Designing a helical minibinder against a nuclear transport factor 2 family protein

The site on this alphaproteobacterial protein poses a problem of mixed chemistry. An alanine-rich helix offers little to grip, the loops beside it combine prolines with arginines, and the neighbouring strands present hydrophobic side chains. A binder has to cover these nonpolar patches while accommodating the charges around them.

Target sequence: MTVELPGPERLAIEWQCERLVRRFALLSDAGDADGLAALFTEDGVFARPTRPDQPVRGREAIRAAFAARPRDRLTRHFCANTVIDVLGPDRARGHSYVALYTGSAGTGAQGAAAPAADPVQLVGEYRDTFALVDGQWHIAERIGSVTFSFKGASS

Starting binder sequence: HRKSRSEEREERKEELARSFKRLFEAAEEAAKKRRRKGGDDDDEEEEARKMQKEARRLYKDFQKLYDRADDDDEDLDELEDLAIELLAFFF

Structure prediction before any mutation:
Amino acid sequence: MTVELPGPERLAIEWQCERLVRRFALLSDAGDADGLAALFTEDGVFARPTRPDQPVRGREAIRAAFAARPRDRLTRHFCANTVIDVLGPDRARGHSYVALYTGSAGTGAQGAAAPAADPVQLVGEYRDTFALVDGQWHIAERIGSVTFSFKGASS
Amino acid sequence: HRKSRSEEREERKEELARSFKRLFEAAEEAAKKRRRKGGDDDDEEEEARKMQKEARRLYKDFQKLYDRADDDDEDLDELEDLAIELLAFFF
């Protein structure tokens, strides 16, 4: 049962939480482990779409897990269809789709051709909870799932 | 000029193997780089070791399935699932 809030306050909460969803995608793709971890509460939880049963718990653990990934890979997370449900003045939840494209960073000439994407790509979803902590909204929990994989054509 | 269904499946199987190998090698290199940095970030090094261990397990499982797989859809789906598990290290 959600607590009814004045319209302007509800809209501000929706906007701020939706911004966190977009920032997660951009910071992840930029390789900014510190910035990504800062989006979470101190005891935040992140479960990757491919490993929903292996959550990473805690802001520092999230930072370390993200920082450890290979840097010679490219990712682009496209998050869309985000809906935020305001549950109260300090709590909200969200649901969004994500399309994840991956590929090699490449070693060829810059500007000649973009590197090829990997032959398997993912379409999934994130289910989020958000919390207001010390005047700022954070992701408390982000749980991913894979909806289906997306195959490239054979050469 | 049109490829047969069997030719398309064999080409997909080979493409998955090449992609899996590239992903595995990337995970190995990342773990080696963290070890060479020394112990300044123990949490980061621990996460890299977990990634390396899991990548090695997945690579072994992939190779076993690849060696015995024929080109039916169920075997290709299993190979694809293993490749998806390895992708987890790039998020």

Every structure and binding effect described here comes from computation, with nothing measured. The starting binder has 91 residues and reaches the target with three helices. Each trial applies one or more swaps to the best design so far, called the incumbent, and is judged against it.

Trial 1. Predicted binding verdict, R34D in the binder: worsened. In the incumbent, Arg34 of helix 1 hydrogen-bonds to the backbone of target Ala67 and rests on Ala68, although it also lies near the like charge of target Arg71. Aspartate might be expected to relieve that repulsion, but the variant yields no reliable placement on the target. A short carboxylate may be a poor neighbour for the backbone carbonyls at the end of the target's helix.

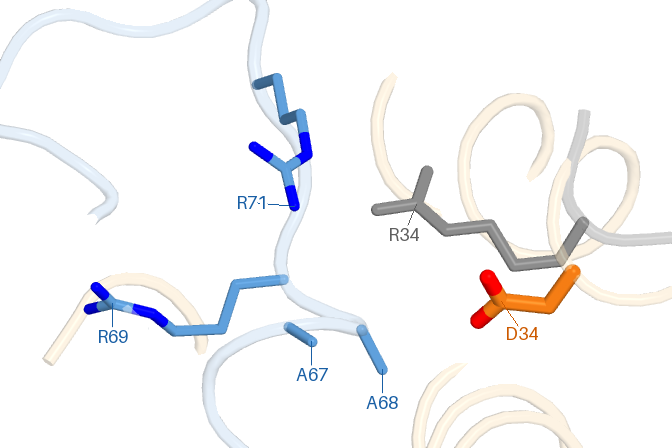
R34D beside target Ala67, Ala68, Arg69 and Arg71, with the old side chain gray, the new one orange and target residues blue. Dashes in these pictures mark polar contacts in a single prediction; the text goes by what most predictions agree on, which may be fewer bonds.

Trial 2. E44L in the binder: likely on par with the incumbent in predicted binding. Glu44 of helix 2 lies against target Ala67 and Ala68, and leucine covers the same pair, while binder Glu15 loses touch with target Pro119. Two methyl groups apparently offer too little surface to reward a greasier partner. The starting design stays.

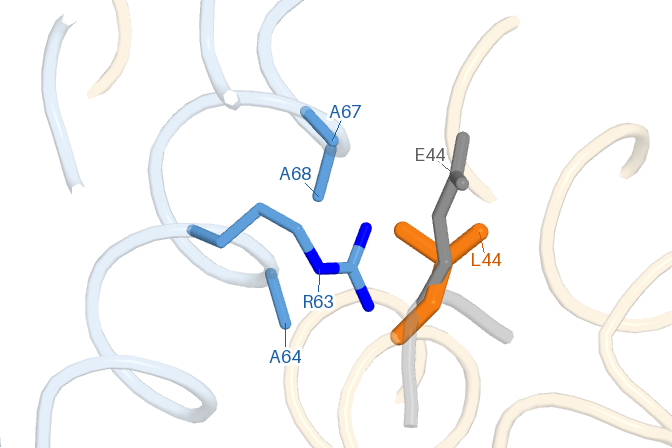
E44L with target Arg63, Ala64, Ala67 and Ala68.

Trial 3. The E80L/I84Y/A88K change is predicted to hurt binding. All three positions are on binder helix 3, where Glu80 forms a salt bridge with target Lys151, Ile84 sits against target Val120, Leu122 and Ser149, and Ala88 meets target Thr50. The variant cannot be docked with confidence. Losing the salt bridge and enlarging two interface side chains are both plausible costs, but the trial cannot separate them.

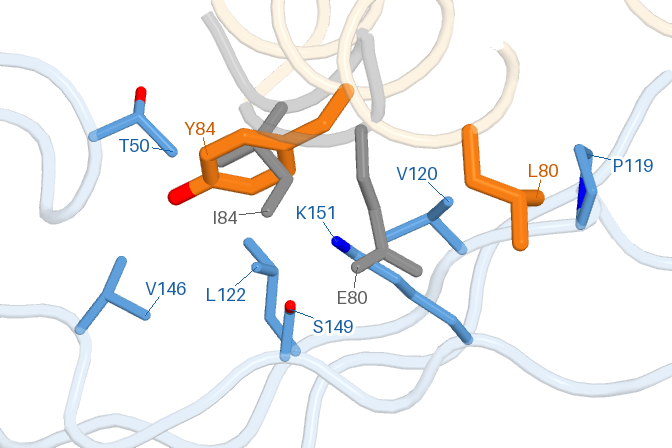
I84Y and E80L among target residues including Val120, Leu122, Ser149 and Lys151.

Trial 4. Predicted binding verdict, E47D in the binder: sharply worsened. Glu47 of helix 2 lies across target Ala64 and Ala65, and with aspartate the modelled complex becomes uncertain. The swap keeps the charge and removes just one methylene, so a negative charge alone is evidently insufficient. Reach may matter, as may aspartate's weaker preference for helices.

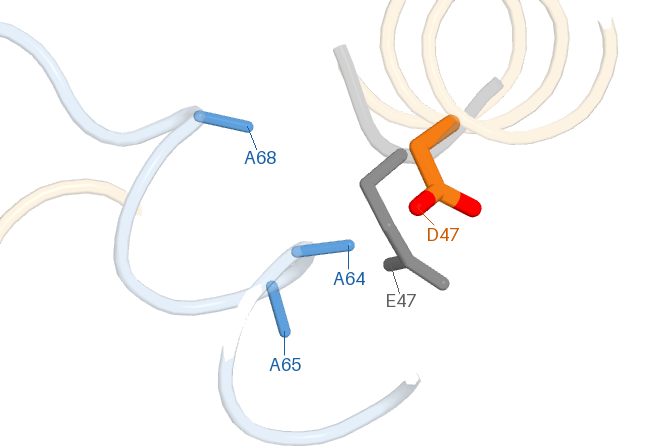
E47D, laid onto the incumbent's pose, with target Ala64, Ala65 and Ala68.

Trial 5. E44R/M51F/L58R in the binder: predicted to bind far more poorly than the incumbent. Along helix 2, Glu44 originally contacts target Ala67 and Ala68, Met51 spans target Ala68, Arg69 and Pro70, and Leu58 grazes target Arg51. No dependable arrangement emerges for the variant. Two added positive charges facing an arginine-rich site could be unwelcome, though this result alone convicts none of the three swaps.

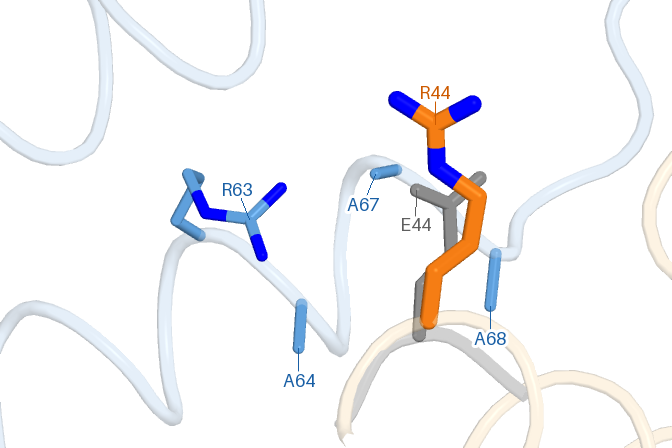
E44R with target Arg63, Ala64, Ala67 and Ala68.

Trial 6. The F90E change is neutral for predicted binding. Binder Phe90, at the end of helix 3, leans on target Pro70 and Arg73 and makes a backbone hydrogen bond to target Arg69. Glutamate keeps that bond and gives up Pro70, but touches target Thr75 and Thr102 and forms a salt bridge with Arg73. Binder Arg22 also no longer sits close to that arginine. The ion pair seems to repay the lost aromatic packing without exceeding it, and Phe90 is retained.

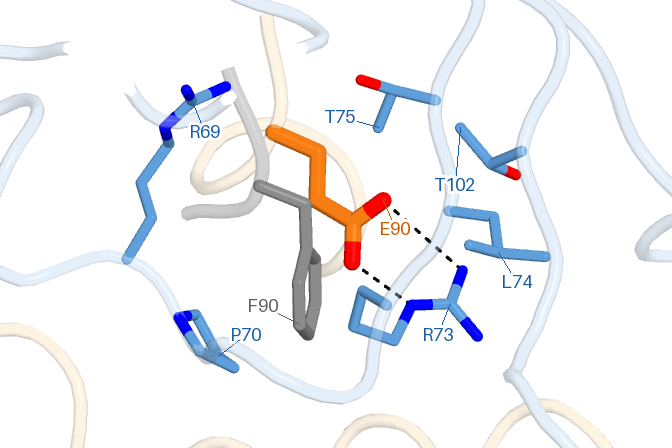
F90E with target Arg69, Pro70, Arg73, Thr75 and Thr102.

Trial 7. Predicted binding verdict, A26R/A30G/F89Y in the binder: greatly worsened. Ala26 and Ala30, a turn apart on helix 1, both touch target Pro70, while binder Phe89 rests on target Arg51. The variant's position on the target is unresolved. Arginine could be repelled by target Arg73 and glycine could loosen the helix, but neither explanation is tested separately, and the tyrosine's part is unknown.

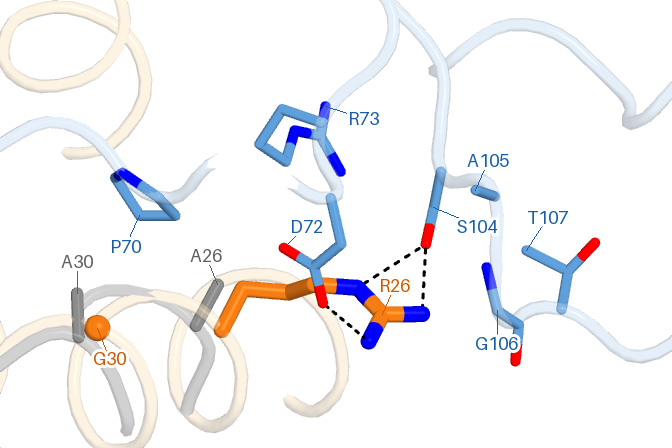
A26R and A30G near target Pro70, Asp72, Arg73 and Ser104.

Trial 8. E44V in the binder: expected to bind about as well as the incumbent. Valine keeps glutamate's contacts with target Ala67 and Ala68 and adds Ala64, while binder Ile84 slips away from target Val120. Like leucine, it suggests that this shallow patch accepts a nonpolar side chain without paying extra for one. The swap is not kept.

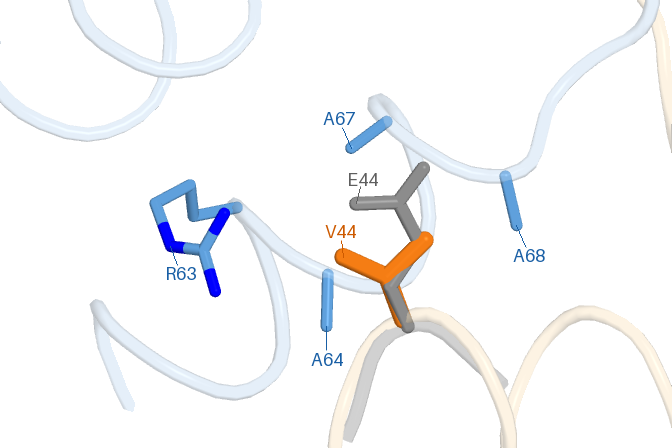
E44V with target Arg63, Ala64, Ala67 and Ala68.

Trial 9. The E47R change is predicted to hurt binding badly. A longer, positive side chain replaces the binder glutamate that covers target Ala64 and Ala65, and no convincing complex results. Repulsion from nearby target Arg63 is conceivable, but it cannot be a general explanation for this position, since aspartate also fares badly.

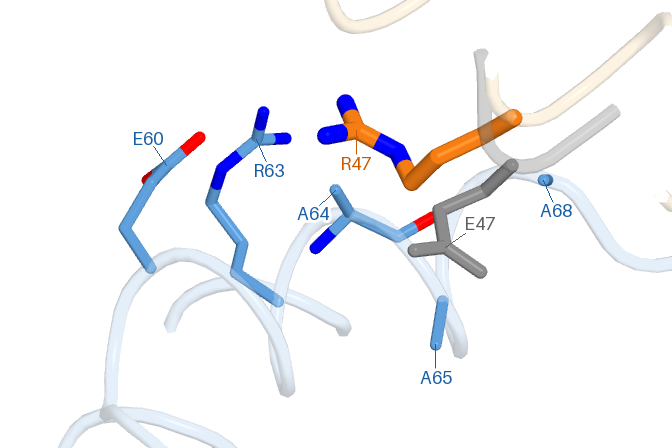
E47R, laid onto the incumbent's pose, with target Glu60, Arg63, Ala64, Ala65 and Ala68.

Trial 10. Predicted binding verdict, E47M in the binder: worsened. Methionine is roughly as long as glutamate and looks suited to target Ala64 and Ala65, yet its binding mode is also uncertain. The setback is smaller than with aspartate or arginine. Together the three variants suggest that binder position 47 needs both glutamate's length and its carboxylate, though contacts with two alanines do not explain why.

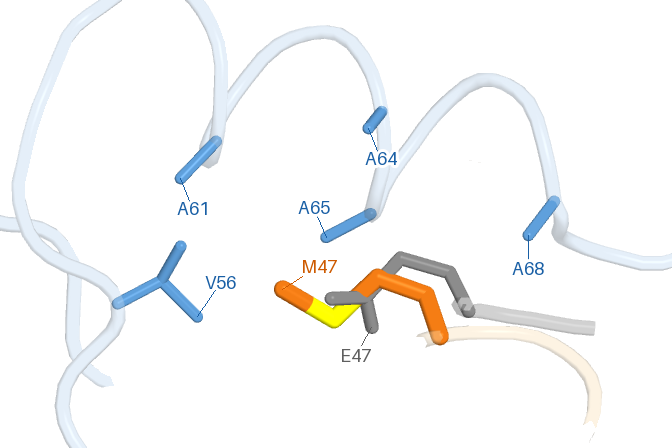
E47M with target Val56, Ala61, Ala64, Ala65 and Ala68.

Trial 11. R34V/D41N/F91M in the binder: likely level with the incumbent in predicted binding. Val34 keeps contact with target Ala68 but sheds both the hydrogen bond to Ala67 and the repulsion from Arg71. In the loop before helix 2, Asn41 similarly gives up a salt bridge with target Arg63 along with an unfavorable approach to Glu60. At the binder's C-terminus, Met91 keeps the contacts with target Leu100 and Leu122 and adds Pro49, and binder Glu44 picks up target Ala64. Gains and losses may cancel, and nothing is carried forward. Arg34 is dispensable in this setting, so trial 1 may say more about introducing aspartate than about removing arginine.

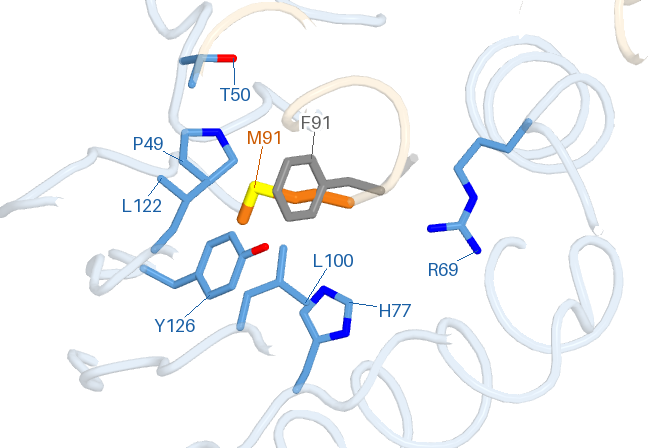
F91M among target residues including Pro49, Leu100, Leu122 and Tyr126.

Trial 12. The A26W/E44L/F90N change is expected to hurt binding severely. It replaces the binder side chains facing target Pro70 (Ala26), Ala67 and Ala68 (Glu44), and Pro70 and Arg73 (Phe90), and leaves no trustworthy model of the complex. E44L is neutral alone, so suspicion falls on the other two. Tryptophan may crowd the target's loop, and asparagine offers Arg73 neither a ring nor a countercharge.

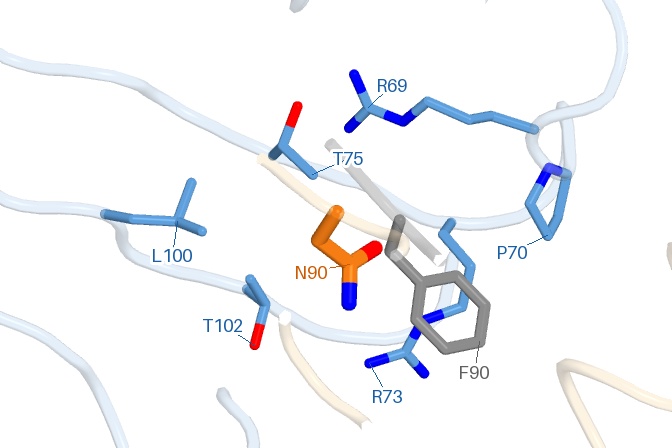
F90N with target Arg69, Pro70, Arg73, Thr75, Leu100 and Thr102.

Trial 13. Predicted binding verdict, M51F in the binder: greatly improved. Where methionine spreads over target Ala68, Arg69 and Pro70, phenylalanine concentrates on Pro70. Aromatic faces pair well with proline rings, and this rigid contact may seat the whole binder better. Consistent with that, binder Phe89 gains a backbone hydrogen bond to target Arg69, binder Ala88 reaches target Pro49, and binder Glu44 reaches target Ala64. The close approach of binder Arg22 to target Arg73 also disappears. This variant becomes the incumbent, and its success implies that trial 5 suffers from one or both of its arginines.

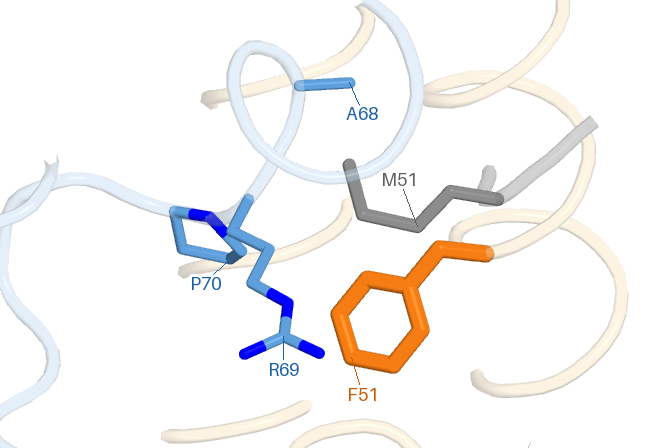
M51F with target Ala68, Arg69 and Pro70.

Trial 14. A26Q in the binder: predicted to bind better than the incumbent. Alanine touches only target Pro70. Glutamine keeps that contact, extends to target Asp72, and hydrogen-bonds to its backbone and side chain as well as to target Arg73 and Ser104. Binder Glu44 meanwhile trades target Ala64 for Ala68. A neutral amide can both donate and accept hydrogen bonds, which probably suits a patch carrying both charges. Gln26 joins Phe51 in the incumbent.

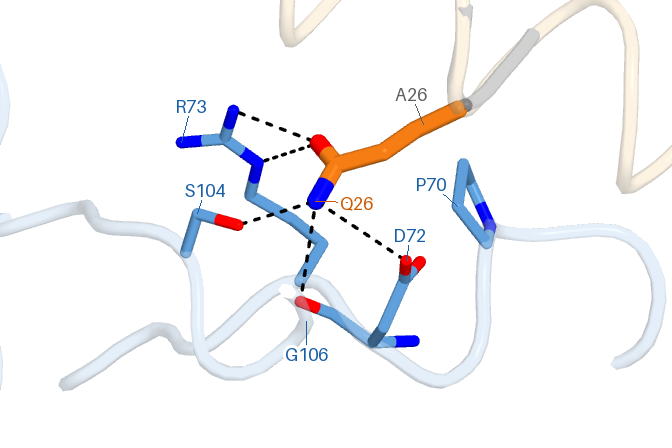
A26Q with target Pro70, Asp72, Arg73, Ser104 and Gly106.

Trial 15. The E44A/A83Y/I84V change helps predicted binding. In the incumbent, Glu44 has a salt bridge with target Arg63 and lies on Ala67 and Ala68, whereas alanine only skims that helix. On binder helix 3, Ala83 has no consistent partner, but tyrosine covers target Asp118, Pro119 and Val120. Val84 keeps only Leu122 of the target residues that isoleucine touches. Elsewhere, binder Asp43, Leu87 and Phe91 gain contacts with target Glu60, Leu122 and Ser145, respectively. The tyrosine's new surface is an attractive explanation, perhaps with valine making room, but no swap is isolated. All three are kept.

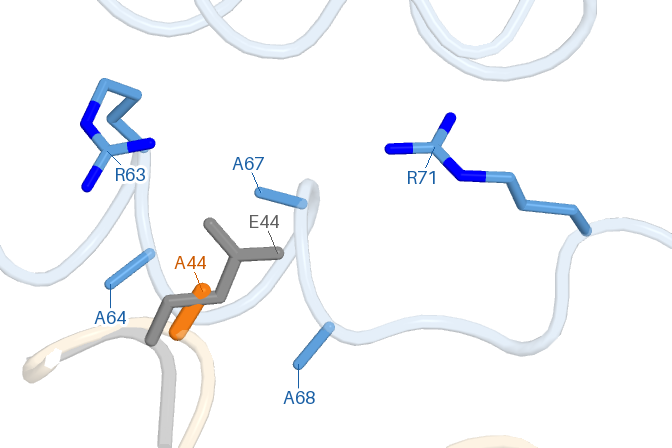
E44A with target Arg63, Ala64, Ala67, Ala68 and Arg71.

The best design overall carries A26Q/E44A/M51F/A83Y/I84V. Its modelled interface is confident, and its predicted binding is far better than that of the start.

Final binder sequence: HRKSRSEEREERKEELARSFKRLFEQAEEAAKKRRRKGGDDDDAEEEARKFQKEARRLYKDFQKLYDRADDDDEDLDELEDLYVELLAFFF

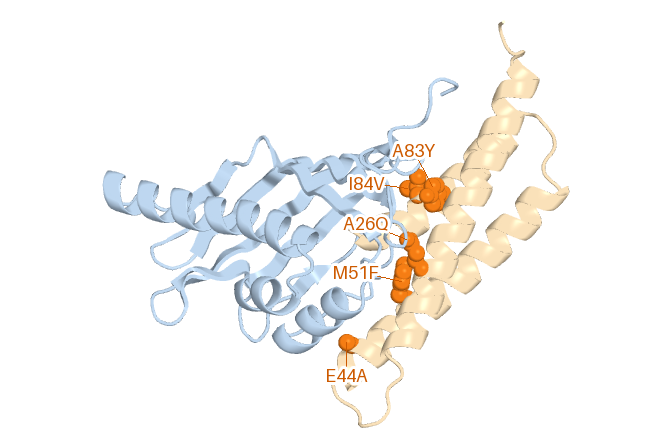
The whole final complex, with the target pale blue, the binder pale orange and side chains that differ from the start as orange spheres.

The predictions favor a binder built around the target's Pro70 loop, with an aromatic ring at binder position 51 against the proline and a neutral amide at 26 bonding to target Asp72, Arg73 and Ser104. They favor keeping binder Glu47 over the target's alanine helix, whereas position 44 tolerates leucine or valine and, in combination, alanine. Binder position 90 accepts either a ring or a carboxylate beside target Arg73.

On the strand side, the favored design sets binder Tyr83 on the target's Pro119 loop, Val84 and Leu87 on target Leu122, and Phe91 against a largely hydrophobic patch including target Val98, Leu100 and Tyr126. It also preserves the salt bridge from binder Glu80 to target Lys151. The predictions argue against aspartate at binder position 34 and against aspartate, arginine or methionine at 47. Less certainly, because the evidence comes from combined swaps, they discourage adding positive charges opposite the target's arginines or placing very large side chains at 26.